A methionine on one helix of bacterial DNA-deoxyinosine glycosylase lay at the heart of the target site, met by leucine, phenylalanine and tryptophan side chains from a 63-residue minibinder. All structures and binding effects described here were predicted by computation, and none was observed in an experiment.

The target sequence was: MKTTTDHRTLATRRDEAFAPVFDAGARALILGSMPGRASLDARQYYAHPRNAFWPIMASICGFPPELGYSDRCDALRACGVALWDVLKSCVRPGSLDSNIDHRSAEVNDFGSLFDALTELRLIVFNGAMAEQLFRRYVVPLHAERLQTIDMQRLPSTSPAMASLNLEQKRVQWMAALGPLCSRTGSSGDRP

The starting binder sequence was: MDERLFFTEEQFERFEQFLKDFRAENGSSFTADEEAEFREWEEELAEMRRDNRELYGLDDDDQ

Co-folded model of the target and the binder:
Amino acid sequence: MKTTTDHRTLATRRDEAFAPVFDAGARALILGSMPGRASLDARQYYAHPRNAFWPIMASICGFPPELGYSDRCDALRACGVALWDVLKSCVRPGSLDSNIDHRSAEVNDFGSLFDALTELRLIVFNGAMAEQLFRRYVVPLHAERLQTIDMQRLPSTSPAMASLNLEQKRVQWMAALGPLCSRTGSSGDRP
Amino acid sequence: MDERLFFTEEQFERFEQFLKDFRAENGSSFTADEEAEFREWEEELAEMRRDNRELYGLDDDDQ
Repeated sequence: MKTTTDHRTLATRRDEAFAPVFDAGARALILGSMPGRASLDARQYYAHPRNAFWPIMASICGFPPELGYSDRCDALRACGVALWDVLKSCVRPGSLDSNIDHRSAEVNDFGSLFDALTELRLIVFNGAMAEQLFRRYVVPLHAERLQTIDMQRLPSTSPAMASLNLEQKRVQWMAALGPLCSRTGSSGDRP
Repeated sequence: MDERLFFTEEQFERFEQFLKDFRAENGSSFTADEEAEFREWEEELAEMRRDNRELYGLDDDDQ
């Protein structure tokens, strides 16, 4: 990362490690609550090998599930899907700000992301916790902007959520996201 | 690239308090799926907090 910047700090840029995955034209935003242990260790969203997220998105966006992580993120962007989490993590113990408002400091800065995502139509929550955190701590800060954006909870892709199997989860995820993703056209209808 | 540090002890305390307060306010209306998800969160936070303590060598009870 550092080329010639003054760089002797131990600080790491948290948002670079778990920055949102997006292009400006994204029509859907998927939010988890926070990265789990496997995802933090790998520095990759939904890295637990039994998490259903990537198999489901491969089906929706039409990419091979064995793609490398960077290529999977590229496929999400091409599909019109952005990805983030609600909670913000602190990347350095010595940088804790004593002035941080407990509730607002624990969520990501969605104002900047919403400014970038001018085509956003749908926010999808991966599970109940993401939705509850977002509605409690993010929605009040952005109420006017969010009035024109649909919000929907989907079944958690976590392997711990065993009440639905993979196919049942895929059906619900496809119903929500499929209409907004870019893979539905035939080549005969497109330029 | 700094790797191991996700949350401070103060942040873990706040997140655990969030879950405790939210369960107290809403837990009687949780569906079975919501109950399972929130329990998974409680376990995940406890595991991450334990790992954080090992990383920093926080093995004393400075109460």

The binder set a short strand against the target's Cys90 and laid two helices over that methionine, Met129, and its surroundings. Acidic residues on its second helix faced the target's Arg37 and Arg153. Each new design was made from the working design, the best found so far, and compared with it.

The first edit, Phe6Met, replaced a strand residue that rested against the target's Leu40 and shared a backbone hydrogen bond with its Cys90. Predicted binding was essentially unchanged, and the edit was not kept. The methionine only grazed target residues Cys90, Val91 and Arg92, while the binder's Met48 gained contact with the target's Gly36. The aromatic ring appeared dispensable.

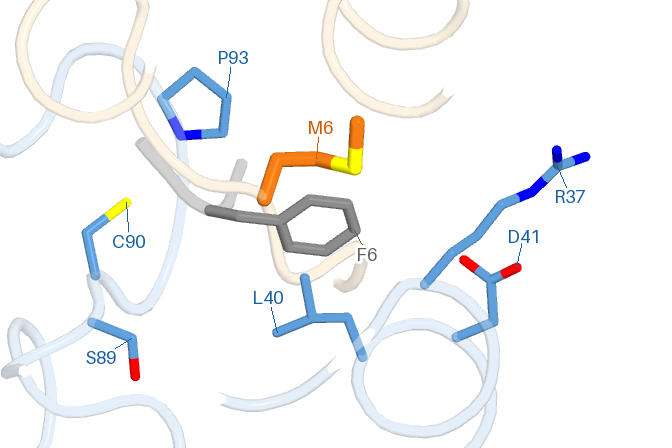
Phe6Met is shown with the old side chain in gray, the new one in orange, and target residues, including Leu40 and Cys90, in blue. Dashes in these pictures mark polar contacts in a single prediction; a bond that most other predictions lack is treated as absent in the text.

On the second helix, Glu34Asn changed the residue that formed a salt bridge with the target's Arg153. The modelled interface deteriorated, so the glutamate stayed. The shorter, neutral asparagine scarcely reached Ala128 and Arg153 of the target, and the lost charge pair was the likely cause.

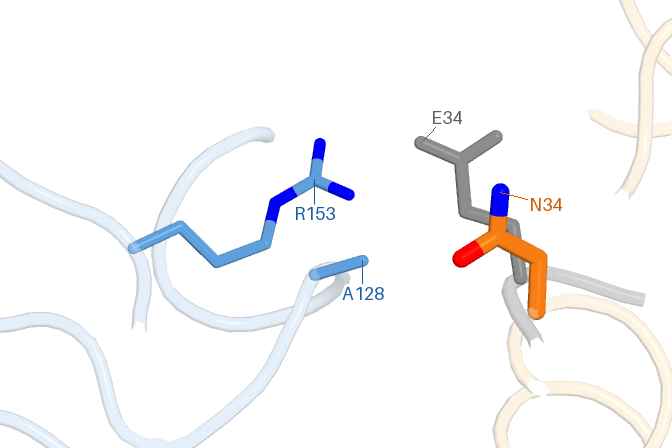
Glu34Asn is shown beside the target's Ala128 and Arg153.

The next design combined Phe18Leu, Leu19Phe and Asp33Asn. On the target, Phe18 had touched Arg103, Glu106 and Tyr137, Leu19 had touched Met129, and Asp33 had met Met161 and hydrogen-bonded to Ser163. The result was a comparable predicted binder and was set aside. Leu18 lay against the target's Leu133 and Tyr137, Phe19 reached its Met34 as well as Met129, and Asn33 preserved the aspartate's contacts. The replacements may have done much the same jobs, although opposing effects could have cancelled.

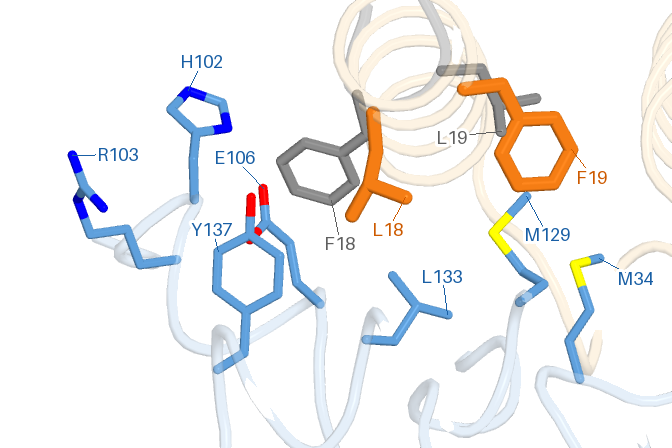
Phe18Leu and Leu19Phe appear among target residues including Met34, Met129, Leu133 and Tyr137.

Leu5Ala shortened a strand side chain that lay against the target's Arg92 and Pro93. The modelled interface neither improved nor deteriorated, and leucine was retained. The alanine touched the target's Leu40 instead, suggesting that the original packing was replaceable.

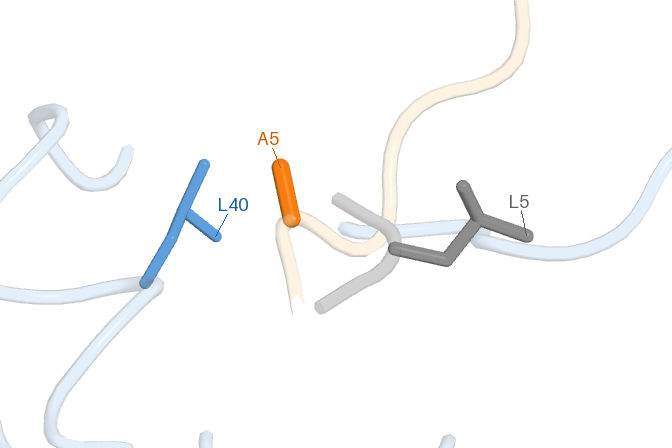
Leu5Ala is shown near the target's Leu40, with the old binder laid onto the new pose.

Leu5Tyr and Phe18Tyr were then joined by Glu40Ile. Leu5 had contacted the target's Arg92 and Pro93, and Phe18 its Arg103, Glu106 and Tyr137, while Glu40 had hydrogen-bonded to its Ser158 and touched its Ala160. This design was a poorer predicted binder and was dropped. Tyr5 met the target's Leu40, Tyr18 its Leu133, Arg136 and Tyr137, and Ile40 only its Ala160. An isoleucine side chain cannot hydrogen-bond to serine, which offered one explanation, but either tyrosine could have contributed.

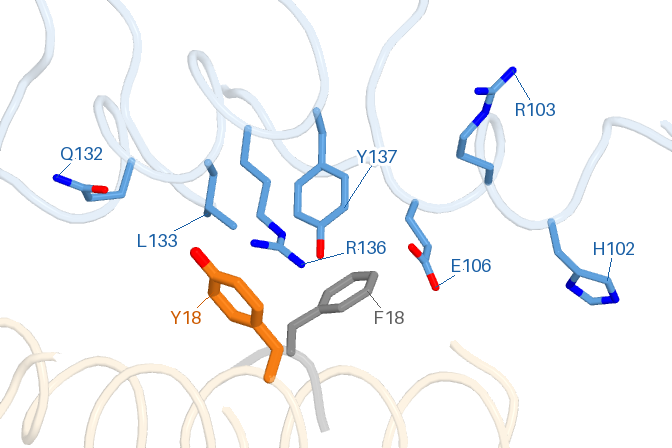
Phe18Tyr is shown with target residues including Glu106, Leu133, Arg136 and Tyr137.

Glu34Lys reversed the charge of the residue paired with the target's Arg153. The modelled interface deteriorated, and the edit was discarded. The lysine leaned on the target's Ala128 but brought a positive charge close to the arginine. Together with the asparagine result, this pointed to a preference for an acid at binder position 34.

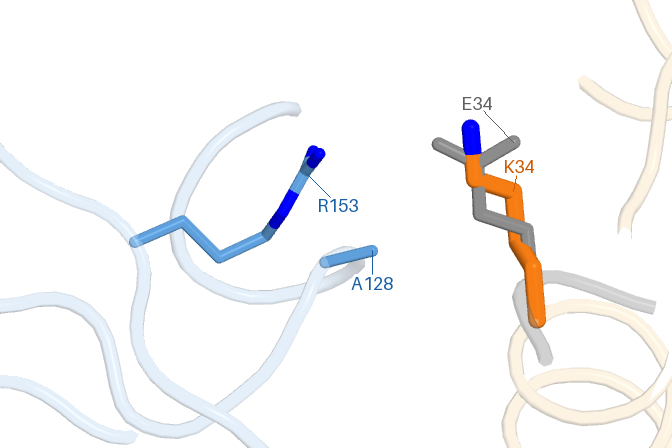
Glu34Lys appears next to the target's Ala128 and Arg153.

Another design carried Phe7Met, Thr8His and Glu44Lys. Phe7 had rested on the target's Met34 and Ser89, Thr8 had brushed its Cys90 and Pro93, and Glu44 had hydrogen-bonded to the backbone of its Arg37. Predicted binding held level, leaving the working design in place. Met7 still touched the target's Met34 and His8 reached its Leu96, but Lys44 had no stable partner, and the salt bridge from binder Arg14 to target Glu106 disappeared. New packing may have offset the polar losses.

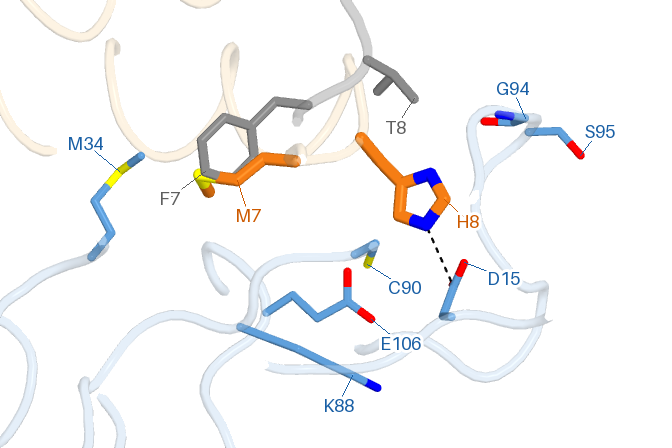
Thr8His and Phe7Met are shown with target residues including Met34, Lys88 and Cys90.

Leu5Met, Asp33Phe and Phe38Asp were tried together. On the target, Leu5 had contacted Arg92 and Pro93, Asp33 had engaged Met161 and Ser163, and Phe38 had covered Met129. The outcome was a far poorer predicted binder, which was rejected. It could not be placed reliably on the target, so no new contacts could be read. Putting a charge against the hydrophobic methionine was a plausible cause, as was removing the serine's hydrogen-bond partner, but the edits were not separated.

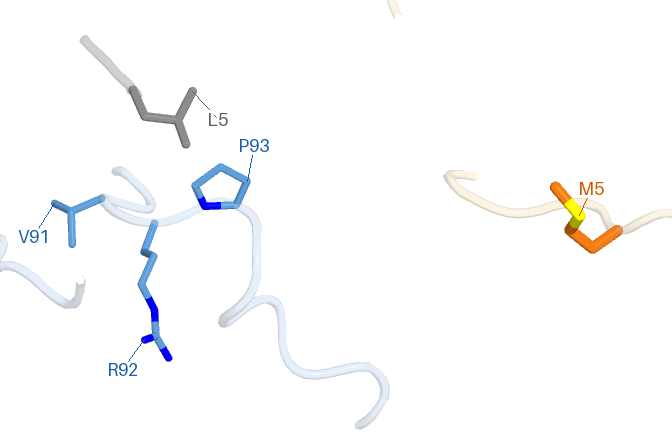
Leu5Met is shown by the target's Val91, Arg92 and Pro93, with the variant laid onto the earlier design's pose.

Phe6Gly removed the side chain that touched the target's Leu40, at the position whose backbone bonded to its Cys90. The modelled interface improved, and this became the working design. Gly6 kept the backbone bond while the binder shifted, so that Arg4 paired its backbone with the target's Arg92 and Phe38 reached the target's Ala128. Since methionine here had made no difference, removing the bulk altogether may have let the strand settle into more extensive pairing.

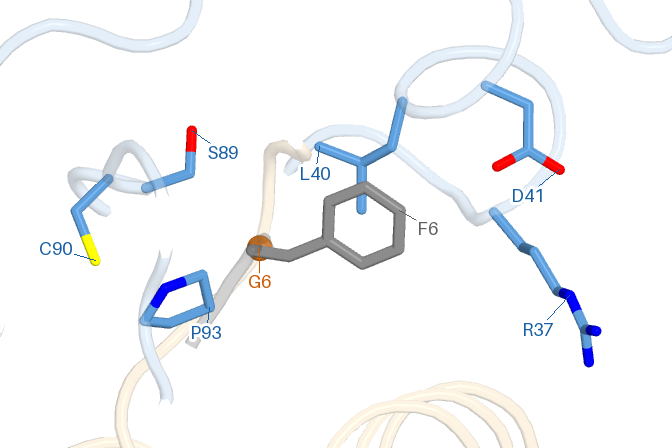
Phe6Gly is shown among target residues including Leu40, Ser89 and Cys90.

Met1Glu altered the binder's first residue, which had no lasting contact with the target. Predicted binding stayed about the same, and the edit was not adopted. The glutamate found no steady partner either, as might be expected at a loose chain end.

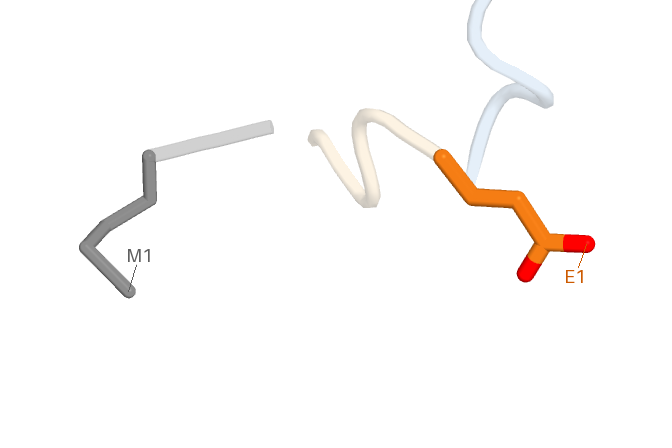
Met1Glu is shown with the old binder laid onto the new pose and no target residue near enough to draw.

Thr8Tyr, Arg14Phe and Asp51Glu came next. In the working design, Thr8 touched the target's Pro93, while binder residues Arg14 and Asp51 formed salt bridges with the target's Glu106 and Arg37, respectively. A better predicted binder resulted, and all three edits were carried forward. Tyr8 lay against the target's Cys90 and Arg92, Phe14 met its Glu106 and Tyr137, and Glu51 maintained the bridge to its Arg37. The binder's Phe7 also gained a backbone hydrogen bond to target Arg92, although its Trp41 left target Ser33 and Leu87. Added aromatic packing may have outweighed the lost salt bridge, but no single edit could be credited.

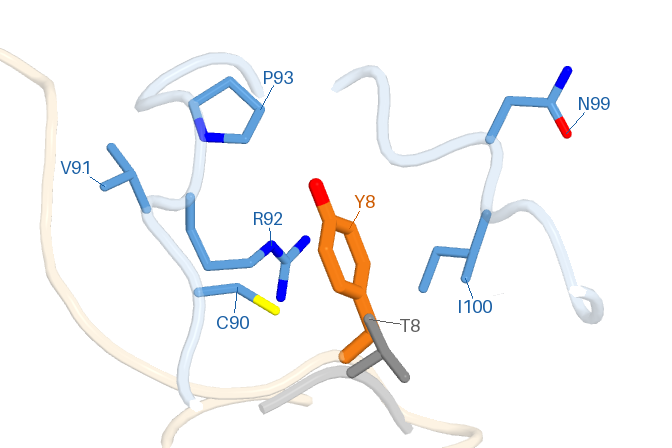
Thr8Tyr appears alongside target residues including Cys90, Arg92 and Pro93.

Arg4Tyr, Glu9Asp and Tyr56Ala were made together. Arg4 had paired through its backbone with the target's Arg92, and Glu9 had lacked a stable contact. Tyr56 had covered the target's Arg92, Pro93 and Ser95 and hydrogen-bonded to the proline's backbone. The modelled interface deteriorated, and the edits were abandoned. Tyr4 kept the backbone pairing and added packing on the same arginine, Asp9 remained unengaged, and Ala56 only skimmed the target's Arg92 and Leu96. Losing the ring and hydroxyl of Tyr56 seemed the likeliest cause, though that edit was not tested alone.

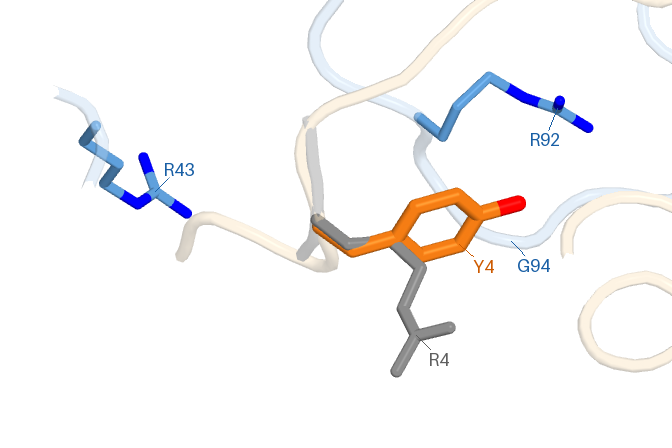
Arg4Tyr is shown with the target's Arg43, Arg92 and Gly94.

A related design again applied Arg4Tyr and Tyr56Ala to the residues engaging the target's Arg92, this time with Asn26Lys at a position without a steady target contact. It was a much poorer predicted binder and was not kept. Tyr4 lost the backbone pairing and met the target's Asp41, neither Lys26 nor Ala56 held a contact, and the binder's Glu3 lost its backbone hydrogen bond to target Arg43. A disturbed strand may have compounded the loss of Tyr56, but the contacts did not explain why the strand behaved differently here.

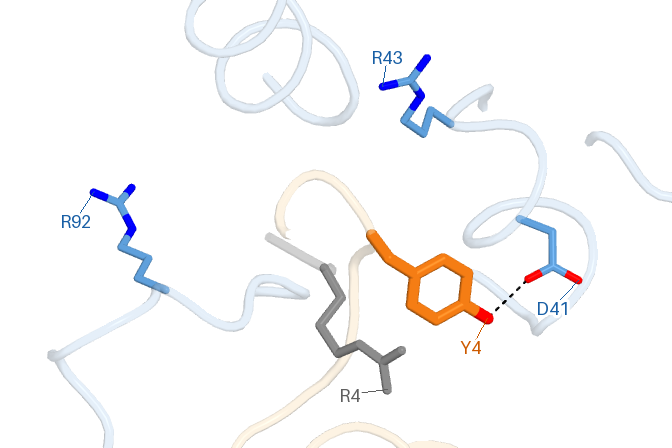
Arg4Tyr appears near the target's Asp41, Arg43 and Arg92.

Met48Glu put an acid in place of a second-helix side chain that rested against the target's Arg37. The modelled interface deteriorated sharply, so methionine remained. Glu48 did form a salt bridge with that arginine, but binder residues Leu5, Tyr8 and Trp41 lost their packing on target residues Phe18, Arg92 and Gly36, respectively. The new charge pair apparently could not repay the loss of nonpolar fit.

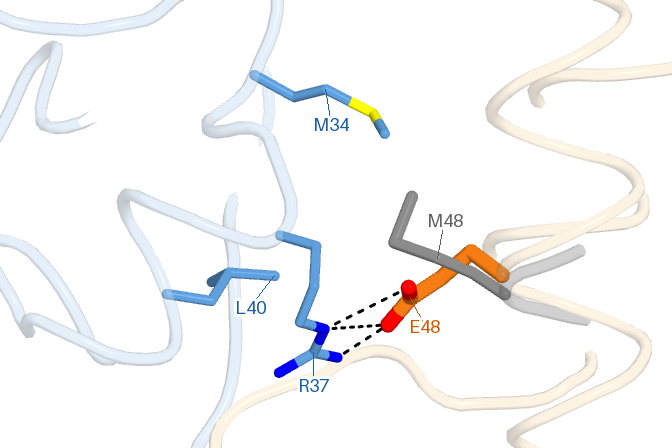
Met48Glu is shown with the target's Met34, Arg37 and Leu40.

Met48Glu was also combined with Met1Glu and Arg4Tyr. On the target, Met1 had grazed Arg43, Arg4 had paired with the backbone of Arg92, and Met48 had touched Arg37. This was a poorer predicted binder, and the working design stood. Glu1 had no stable contact, Tyr4 kept the backbone pairing, and both Tyr4 and Glu48 engaged the target's Arg37 through packing and polar bonds. Binder Leu5 and Trp41 again lost target Phe18 and Gly36. The setback was smaller than with Met48Glu alone, perhaps because the extra contacts with the arginine partly compensated.

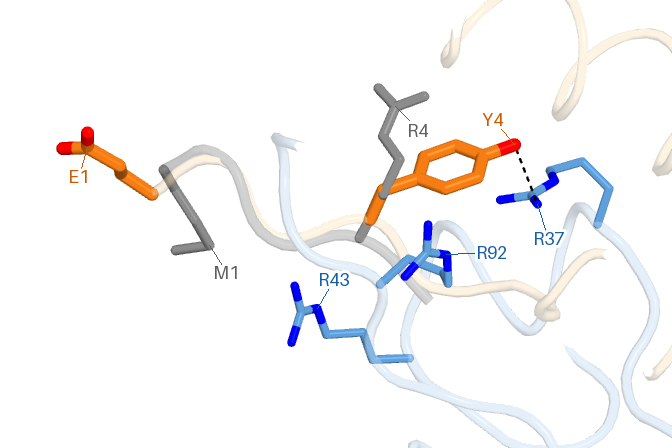
Arg4Tyr and Met1Glu are shown with the target's Arg37, Arg43 and Arg92.

The best design overall carried Phe6Gly, Thr8Tyr, Arg14Phe and Asp51Glu. It was a far better predicted binder than the starting design, and its interface was modelled with confidence.

Its sequence was: MDERLGFYEEQFEFFEQFLKDFRAENGSSFTADEEAEFREWEEELAEMRRENRELYGLDDDDQ

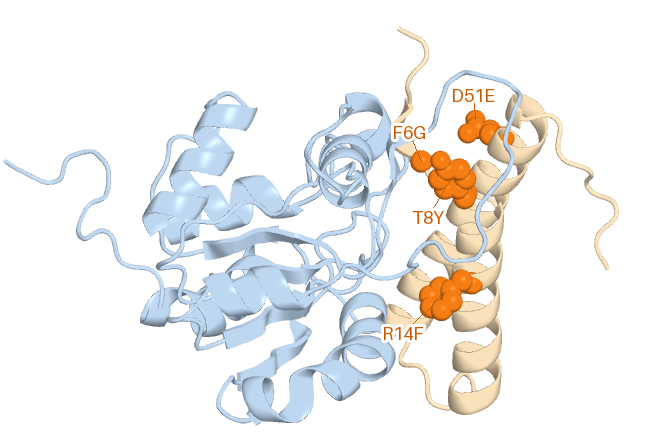
The final complex is shown with the target in pale blue, the binder in pale orange, and side chains that differ from the start as orange spheres.

Against this target, the predictions favored a binder strand whose positions 4 and 6 paired with the backbone of target Arg92 and Cys90, with glycine at 6 and aromatic residues at 7 and 8. They also favored a broad hydrophobic face, with binder Phe14 and Phe18 against target Tyr137, and binder Phe15, Leu19, Phe38 and Trp41 over the patch containing target Met34 and Met129. Around that face, binder acids at 34 and 51 paired with target Arg153 and Arg37, and binder Glu37 and Glu40 hydrogen-bonded to the target backbone at Ala128 and Met129 and to its Ser158, respectively.

Single edits supported glycine at binder position 6, an acid at 34 and a nonpolar side chain at 48, whereas the other preferences rested on contacts or combined edits. The predictions disfavored neutralizing or reversing the charge at 34 and placing an acid at 48, even one that made a salt bridge. Less certainly, they argued against a charge at 38, nonpolar residues at 33 and 40, and trimming the tyrosine at 56.